Nanobody variants against a bacterial isoprenyl transferase

The target was a bacterial isoprenyl transferase, an enzyme that joins isoprene units into longer chains. The site lay across helices and neighboring loops, where lysines and arginines accompany a patch of hydrophobic side chains.

Target sequence: MTELKIPNHIAIVLDGNGRWAKKQNRPRTSGHKEGAENVVRIAKACKKFGVKTITLYAFSTENWKRPATEVGFLMDLLIKFVNSKLKELIDEDCKLNFLGDLSKLPEKTRESCTYAKEITKDNKSLTVNIALNYGGRDEIVHSFKQIIEKGYGKDDITEELISDNLYTAGLSDPDLLIRPGGEIRLSNFLIYQLAYTELYFTDVLWPDFTEDDLREAIIAYTKRDRRYGGI

Starting nanobody sequence: EVQLVESGGGLVQPGGSLTLSCAASGSTFGIIETAWYRQAPGKKRELVAEIFIDGDPDYMDSVKGRFTISRDNAKNSVYLQMNSLRAEDTAVYYCAAYTLSDDFPFDDHWGQGTLVTVSS

Predicted starting complex, target first:
């Protein structure tokens, strides 16, 4: 009999907030608000299925032609949305982490990230990683700089050493990537870590992505993994 | 705390042009999006154009290519350039601003509106 195989780590590109708002004849900000509320709903659904880790790419750099303002302000918007939901995430026993180059964020934003990470550090039900000011190619460059700064030579370089110096050091690679919103591409998200990840693309916009849509993605994952794993 | 004043409305012939202005005052640092809405008599208020904090604009389909939204941060003002005006563009035009809030992701603020009449 077929059982669902539950991915341990799901990566999600949160796409479609702006288009969802446009369909509703509402401002873009309302789509980002609804998308942020859906993060909590889908985190609860992931816990229900037994997923242990999710990694979220909330703002694709492809959606920002060029920032007309300081990069930090756009990231601060994301943090304020996350903080508005922080109590709900704590109540769900979620552990929060932030991935990316946080040094470029305003000090208040960086302090908010540090606070959220600290007060949730012992939570165990679900790990939620939020990518802020993140680029996969930049992450690879960062890993090499760390390796060189630590004094490693060419004969020390392994896939594991590279992985240990990414922002995701200590995390398993994603088992499943979900991208709602109709685009079929990675958009510079986790490009090293996704090497063996099953990819799932759907036209459903992120604010409309439900627990049933998540179930469909896991069903698809089970069929693919069963074929490759011989289970 | 944020006050919005629209100006630039008036009577214009079909095919004509108007520029609407939305001047913001008060605590303007928190504005993350500004939008123009319009409401014709007996119709629902509809989103016409919006501009996000990074300067990225968007438009309803019926005004695309005819209307342009722009922002002047030095004057805390947003403009709607309306060209090739049609009778169906007749409406009260409202400016709305959306701010980041400490207690909620955003609050909305509205101007009192400016009337645009497109008529022979």

All structures and binding effects here are computed estimates that only experiments could confirm. Residues are numbered sequentially along each chain, not by an antibody scheme. Each design was made from, and compared with, the best one so far, called the reference.

In the starting model, the binder's Glu33 and Glu50 hydrogen-bonded to the target backbone around Arg28. Its Glu50, Asp56, Asp58 and Asp102 formed salt bridges, while hydrophobic side chains from all three binding loops, the CDRs, rested against the site.

The first design, I53K+P57T+F106L, scored below the starting nanobody. In the binder's CDR2, Ile53 had lain against target Thr69 and Phe73 and Pro57 had grazed Arg28, while Phe106 in CDR3 had covered target Thr29 and Lys33. The mutant could not be placed reliably. A lysine may be unwelcome beside a phenyl ring on an already basic surface, but the three effects could not be separated.

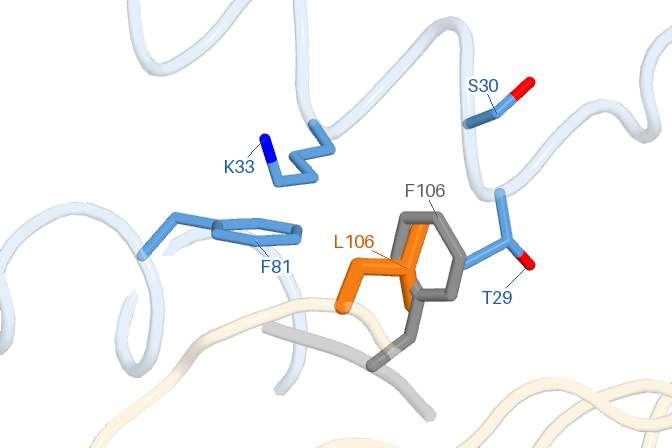
F106L is shown with the old side chain in gray, the new one in orange, and target Thr29, Ser30, Lys33 and Phe81 in blue. Only one of the repeated predictions is pictured each time, with dashes for its possible hydrogen bonds; the text follows the consensus of the predictions, so the two can differ.

With G55A, predicted affinity was lower. Gly55 in CDR2 had made no lasting contact with the target, and the alanine variant had no dependable bound model, so contacts did not explain the loss. Glycine permits backbone angles that alanine resists, and the loop may have needed them.

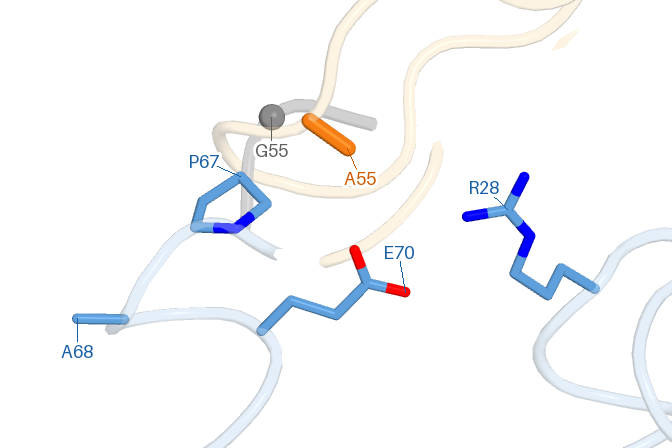
G55A is shown near target Arg28, Pro67, Ala68 and Glu70.

D58K was computed to be strongly unfavorable. Asp58 in CDR2 had leaned on target Lys22 and formed a salt bridge with it. The mutant's position was uncertain, but reversing the charge probably turned that attraction into repulsion, in a spot where the binder's Lys64 already sat close by.

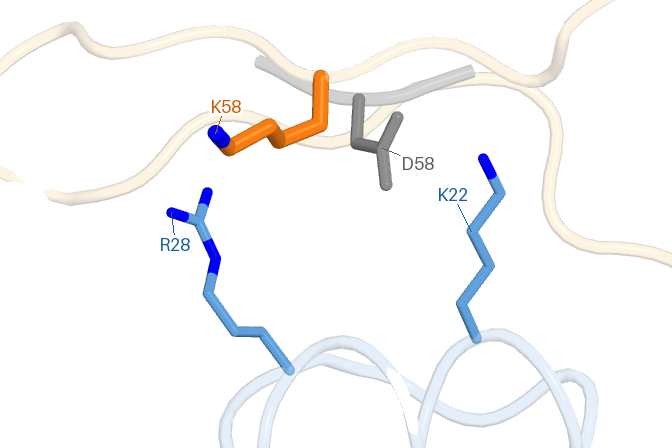
D58K is shown with target Lys22 and Arg28.

F52Y+Y59F+Y98I scored below the reference. The binder's Phe52 had packed against target Arg28 and His32, Tyr59 had brushed Lys22, and Tyr98 in CDR3 had rested on Pro27. Aromatic rings stack well on proline, so losing that ring was one possible cost, although no trustworthy complex emerged and no mutation was isolated.

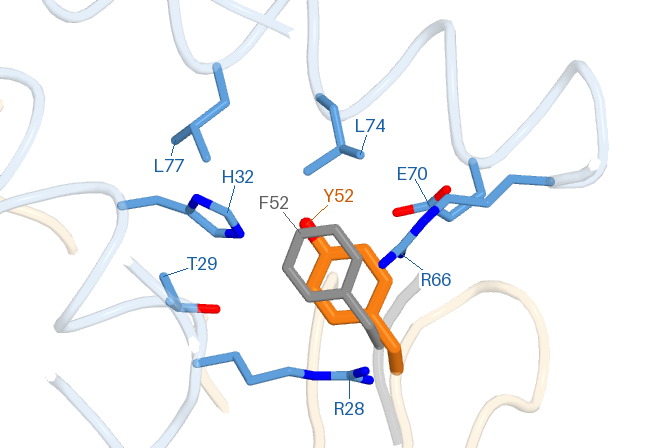
F52Y is shown among target residues including Arg28, Thr29 and His32.

Predicted affinity also fell with I32V+F52I. Ile32 in CDR1 had touched target Thr29 and Phe73, and binder Phe52 had met Arg28 and His32. Both replacements were smaller and might have left gaps, but the modelled arrangement was too uncertain to tell.

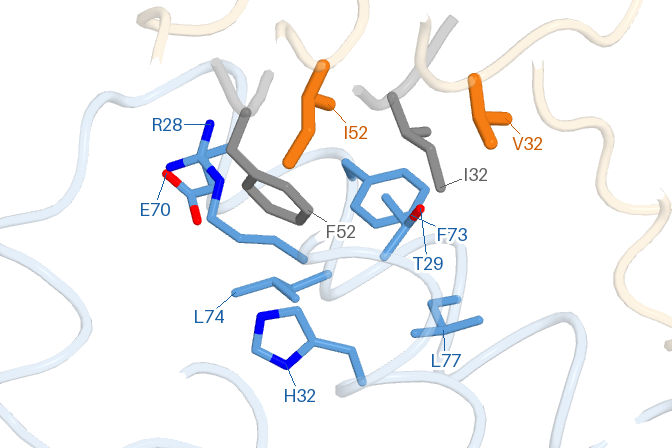
I32V and F52I are shown with target residues including Arg28, Thr29, His32 and Phe73.

E50M+L100I scored about level with the reference and was not kept. In CDR2, Met50 gave up the glutamate's hydrogen bond and salt bridge to target Arg28 and settled against Arg26 and Pro27. Framework Leu47 also lost its backbone hydrogen bond to target Asn25. Ile100 in CDR3 met target Leu77 and Lys80, as leucine had. New packing may have offset the lost polar bonds.

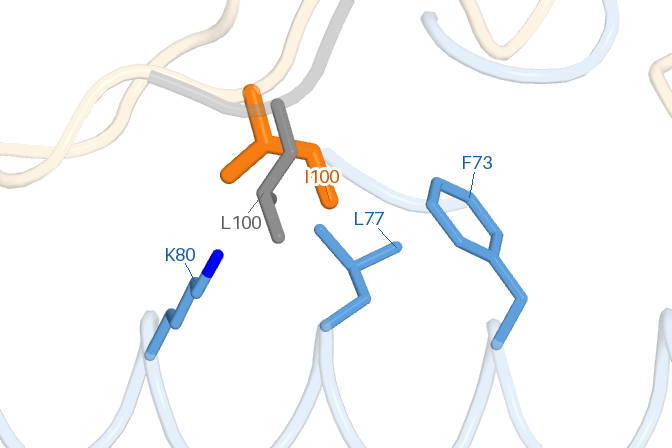
L100I is shown with target Phe73, Leu77 and Lys80.

P57T+P105K had much higher predicted affinity and became the reference. Pro57 in CDR2 had only skimmed target Arg28, as Pro105 in CDR3 had Lys33, and neither replacement held a steady contact. Elsewhere, binder Asp56 exchanged a backbone hydrogen bond to target Arg28 for packing, and binder Phe104 left Lys33. These shifts hardly explained so large a gain. Proline restricts the backbone, so removing one or both may have let the loops take better shapes.

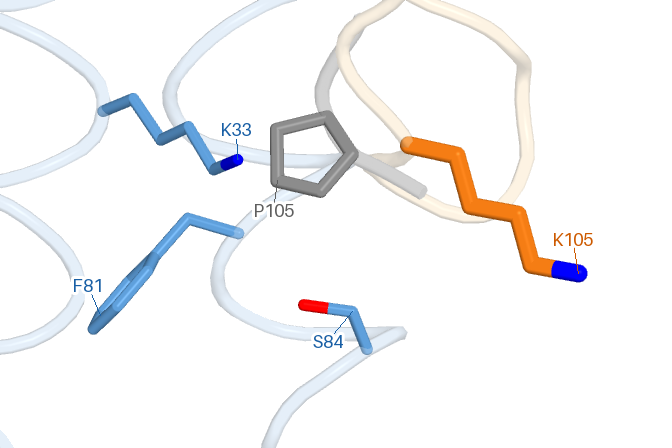
P105K is shown near target Lys33, Phe81 and Ser84.

D102S was computed to be unfavorable. Asp102 in CDR3 had formed a salt bridge with target Lys80, which the short, neutral serine scarcely reached. Packing of binder Tyr98 on target Thr29 and of binder Phe104 on Ala36 also disappeared, suggesting that the charge pair helped to position the loop.

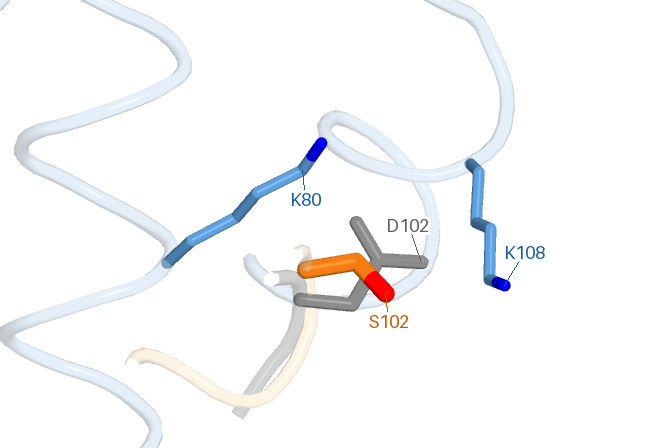
D102S is shown with target Lys80 and Lys108.

E33I+S101T scored far below the reference. Glu33 in CDR1 had hydrogen-bonded to the backbone of target Arg28 and Thr29 and to the Thr29 side chain, whereas Ser101 in CDR3 had made only glancing contact with Lys80. No convincing complex was obtained. An isoleucine side chain cannot form hydrogen bonds, which made E33I the likelier cause, though it was not tested alone.

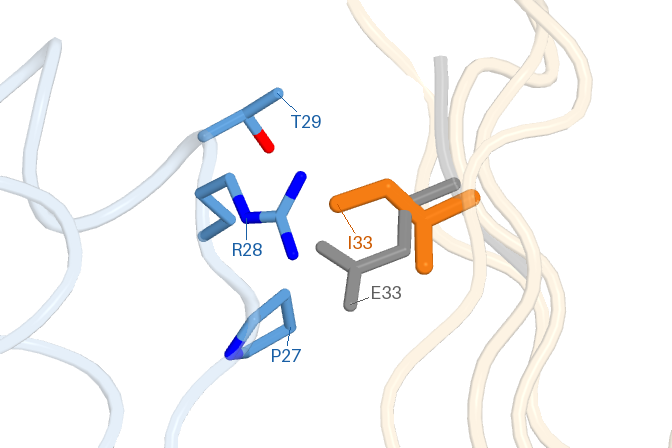
E33I is shown with target Pro27, Arg28 and Thr29.

F29S+I32V+F106L was computed to be favorable, and all three mutations were carried forward. In CDR1, position 29 had no stable contact before or after, and Val32 kept the isoleucine's contacts with target Thr29 and Phe73. In CDR3, Leu106 retained target Thr29 and Lys33 and added Ser30. Binder Phe104 regained Lys33, while binder Tyr98 lost Thr29. Leucine may have fitted this helix better, but the gain belonged to the set. Both I32V and F106L had appeared in lower-scoring designs, a reminder that a combination's result is no verdict on each member.

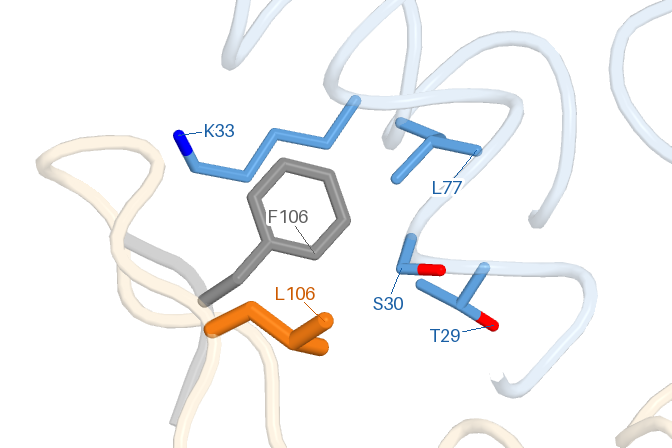
F106L is shown with target Thr29, Ser30, Lys33 and Leu77.

For I53W+F104Y, predicted affinity was lower. Binder Ile53 had contacted target Phe73, and tryptophan extended this to Glu70 and Leu74. Tyr104 in CDR3 kept the phenylalanine's partners, target Lys33, Ala36, Lys80, Phe81 and Ser84. The contacts thus offered no clear reason for the loss. The bulky indole may have been awkward to accommodate, or the tyrosine hydroxyl may have been shielded from water without gaining a hydrogen bond.

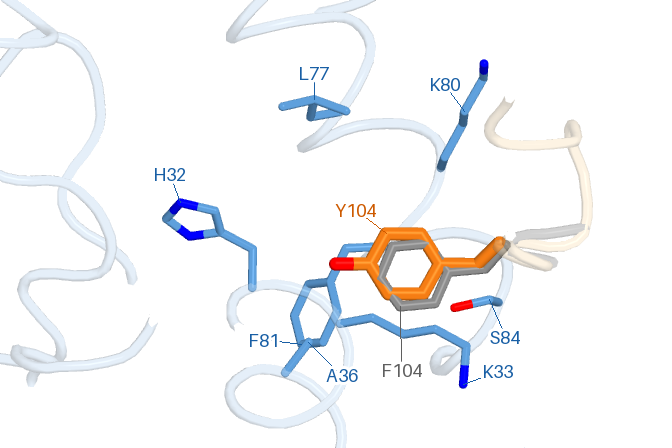
F104Y is shown among target residues including Lys33, Ala36, Lys80, Phe81 and Ser84.

I53Y+Y98E+S101W was computed to be highly unfavorable. The binder's Ile53 had sat on target Phe73 and its Tyr98 on Pro27, with Ser101 at the fringe of Lys80. The mutant found no well-defined placement. Putting a charge against proline, or large rings where smaller residues had been, could each have contributed.

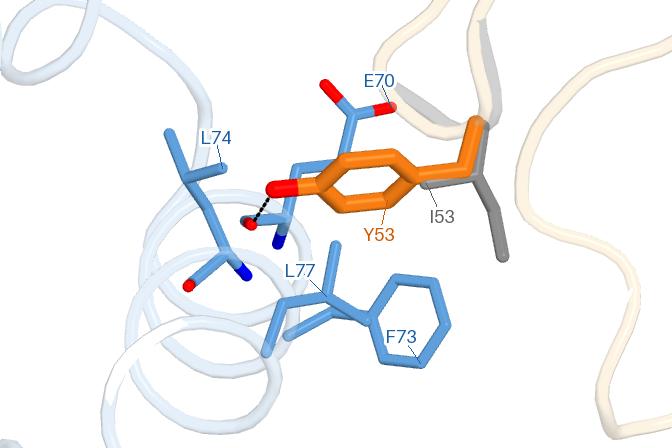
I53Y is shown with target Glu70, Phe73, Leu74 and Leu77.

I53R+D58N+Y98I scored far below the reference. Binder Arg53 only grazed target Phe73 and Asp76, giving up the isoleucine's packing, while Ile98 still reached Pro27. Target Lys22 lost its salt bridge to binder position 58 and its hydrogen bond to the Tyr59 backbone, though it gained a bridge to framework Asp61. Weakening a hydrophobic contact and a charge pair together plausibly outweighed that gain.

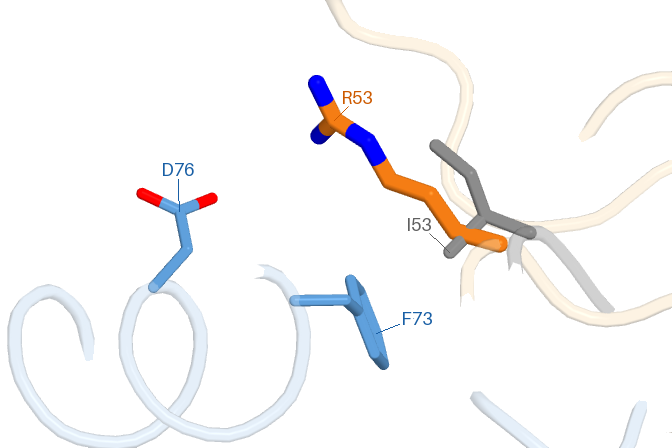
I53R is shown with target Phe73 and Asp76.

F52W left predicted affinity essentially unchanged and was not adopted. In the reference, Phe52 of CDR2 lay against target Arg28, and tryptophan added His32 and Phe73. The cost of fitting a larger rigid ring may have cancelled the value of the extra contact.

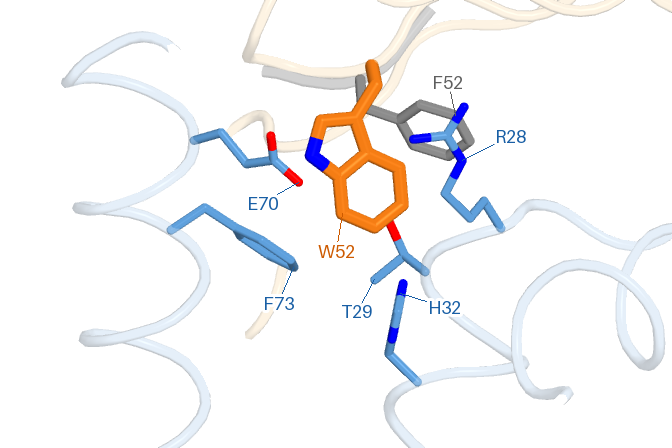
F52W is shown with target residues including Arg28, His32 and Phe73.

F52M scored above the reference and replaced it. Binder Met52 kept target Arg28 and also reached Phe73, and binder Asp54 no longer sat close to the like-charged target Glu70. Since tryptophan had reached Phe73 without benefit, that contact alone seemed insufficient. Methionine's flexible, unbranched chain may have spanned the two residues with less strain, helped by the eased repulsion.

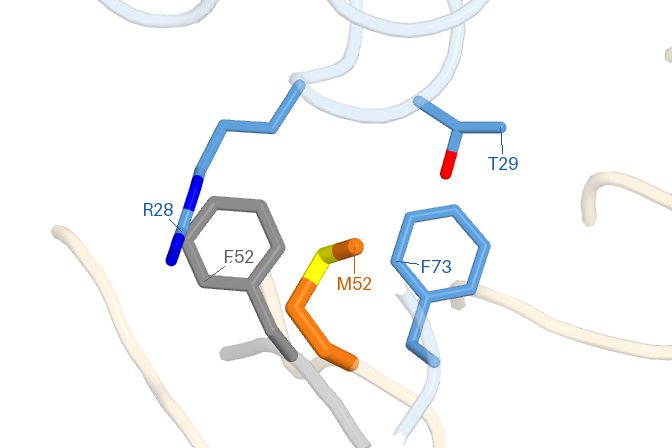
F52M is shown with target Arg28, Thr29 and Phe73.

Predicted affinity dropped with F104L+L106S. Phe104 in CDR3 had nestled among target Lys33, Ala36, Glu37, Leu77, Lys80, Phe81 and Ser84, of which leucine kept only Phe81. Binder Ser106 held on to target Lys33 but lost Thr29 and Ser30. Shrinking both side chains probably removed more packing than a new hydrogen bond from framework Tyr37 to the target Asn25 backbone could repay.

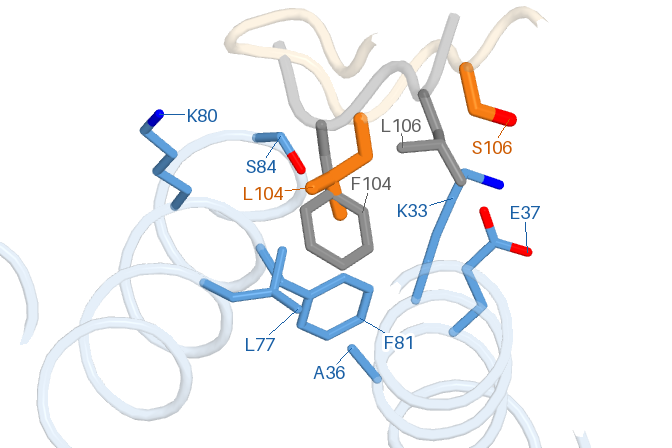
F104L and L106S are shown with target residues including Lys33, Ala36, Lys80 and Phe81.

L100S was computed to be unfavorable. Ser100 in CDR3 preserved the backbone hydrogen bond to target Lys80 and added one from its side chain, but lost the leucine's packing there. Binder Leu106 also parted from target Lys33. Lysine has a long hydrocarbon stem, and covering it may have been worth more than a hydrogen bond that water could also supply.

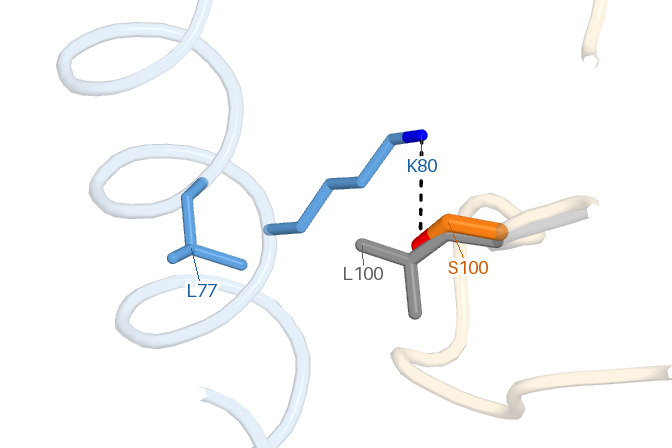
L100S is shown with target Leu77 and Lys80.

The best design overall carried F29S+I32V+F52M+P57T+P105K+F106L. Its predicted affinity was much higher than that of the starting nanobody, and its interface was modelled with confidence.

Final sequence: EVQLVESGGGLVQPGGSLTLSCAASGSTSGIVETAWYRQAPGKKRELVAEIMIDGDTDYMDSVKGRFTISRDNAKNSVYLQMNSLRAEDTAVYYCAAYTLSDDFKLDDHWGQGTLVTVSS

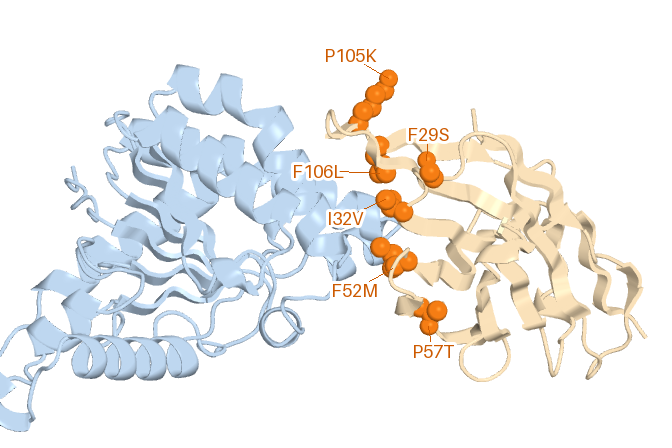
The whole final complex is shown with the target in pale blue, the binder in pale orange, and side chains that differ from the start as orange spheres.

Taken together, the predictions favored a binder that met this basic site with acidic side chains: Asp58 for target Lys22, Asp102 for Lys80, and probably Glu33 for the backbone of Arg28 and Thr29. They also favored well-fitted hydrophobic residues, with flexible Met52 against target Arg28 and Phe73, Val32 and Ile53 at Phe73, Tyr98 on Pro27, an aliphatic residue at binder position 100 along Lys80, Phe104 between the helices, and Leu106 beside target Ser30. For the binder's loops, they favored keeping Gly55 and replacing the prolines at 57 and 105, a benefit seen only as a pair. They weighed against removing or reversing those acidic charges and against shrinking the CDR3 packing residues, and they gave no reward to designs that gained contacts through larger rings at positions 52 or 53.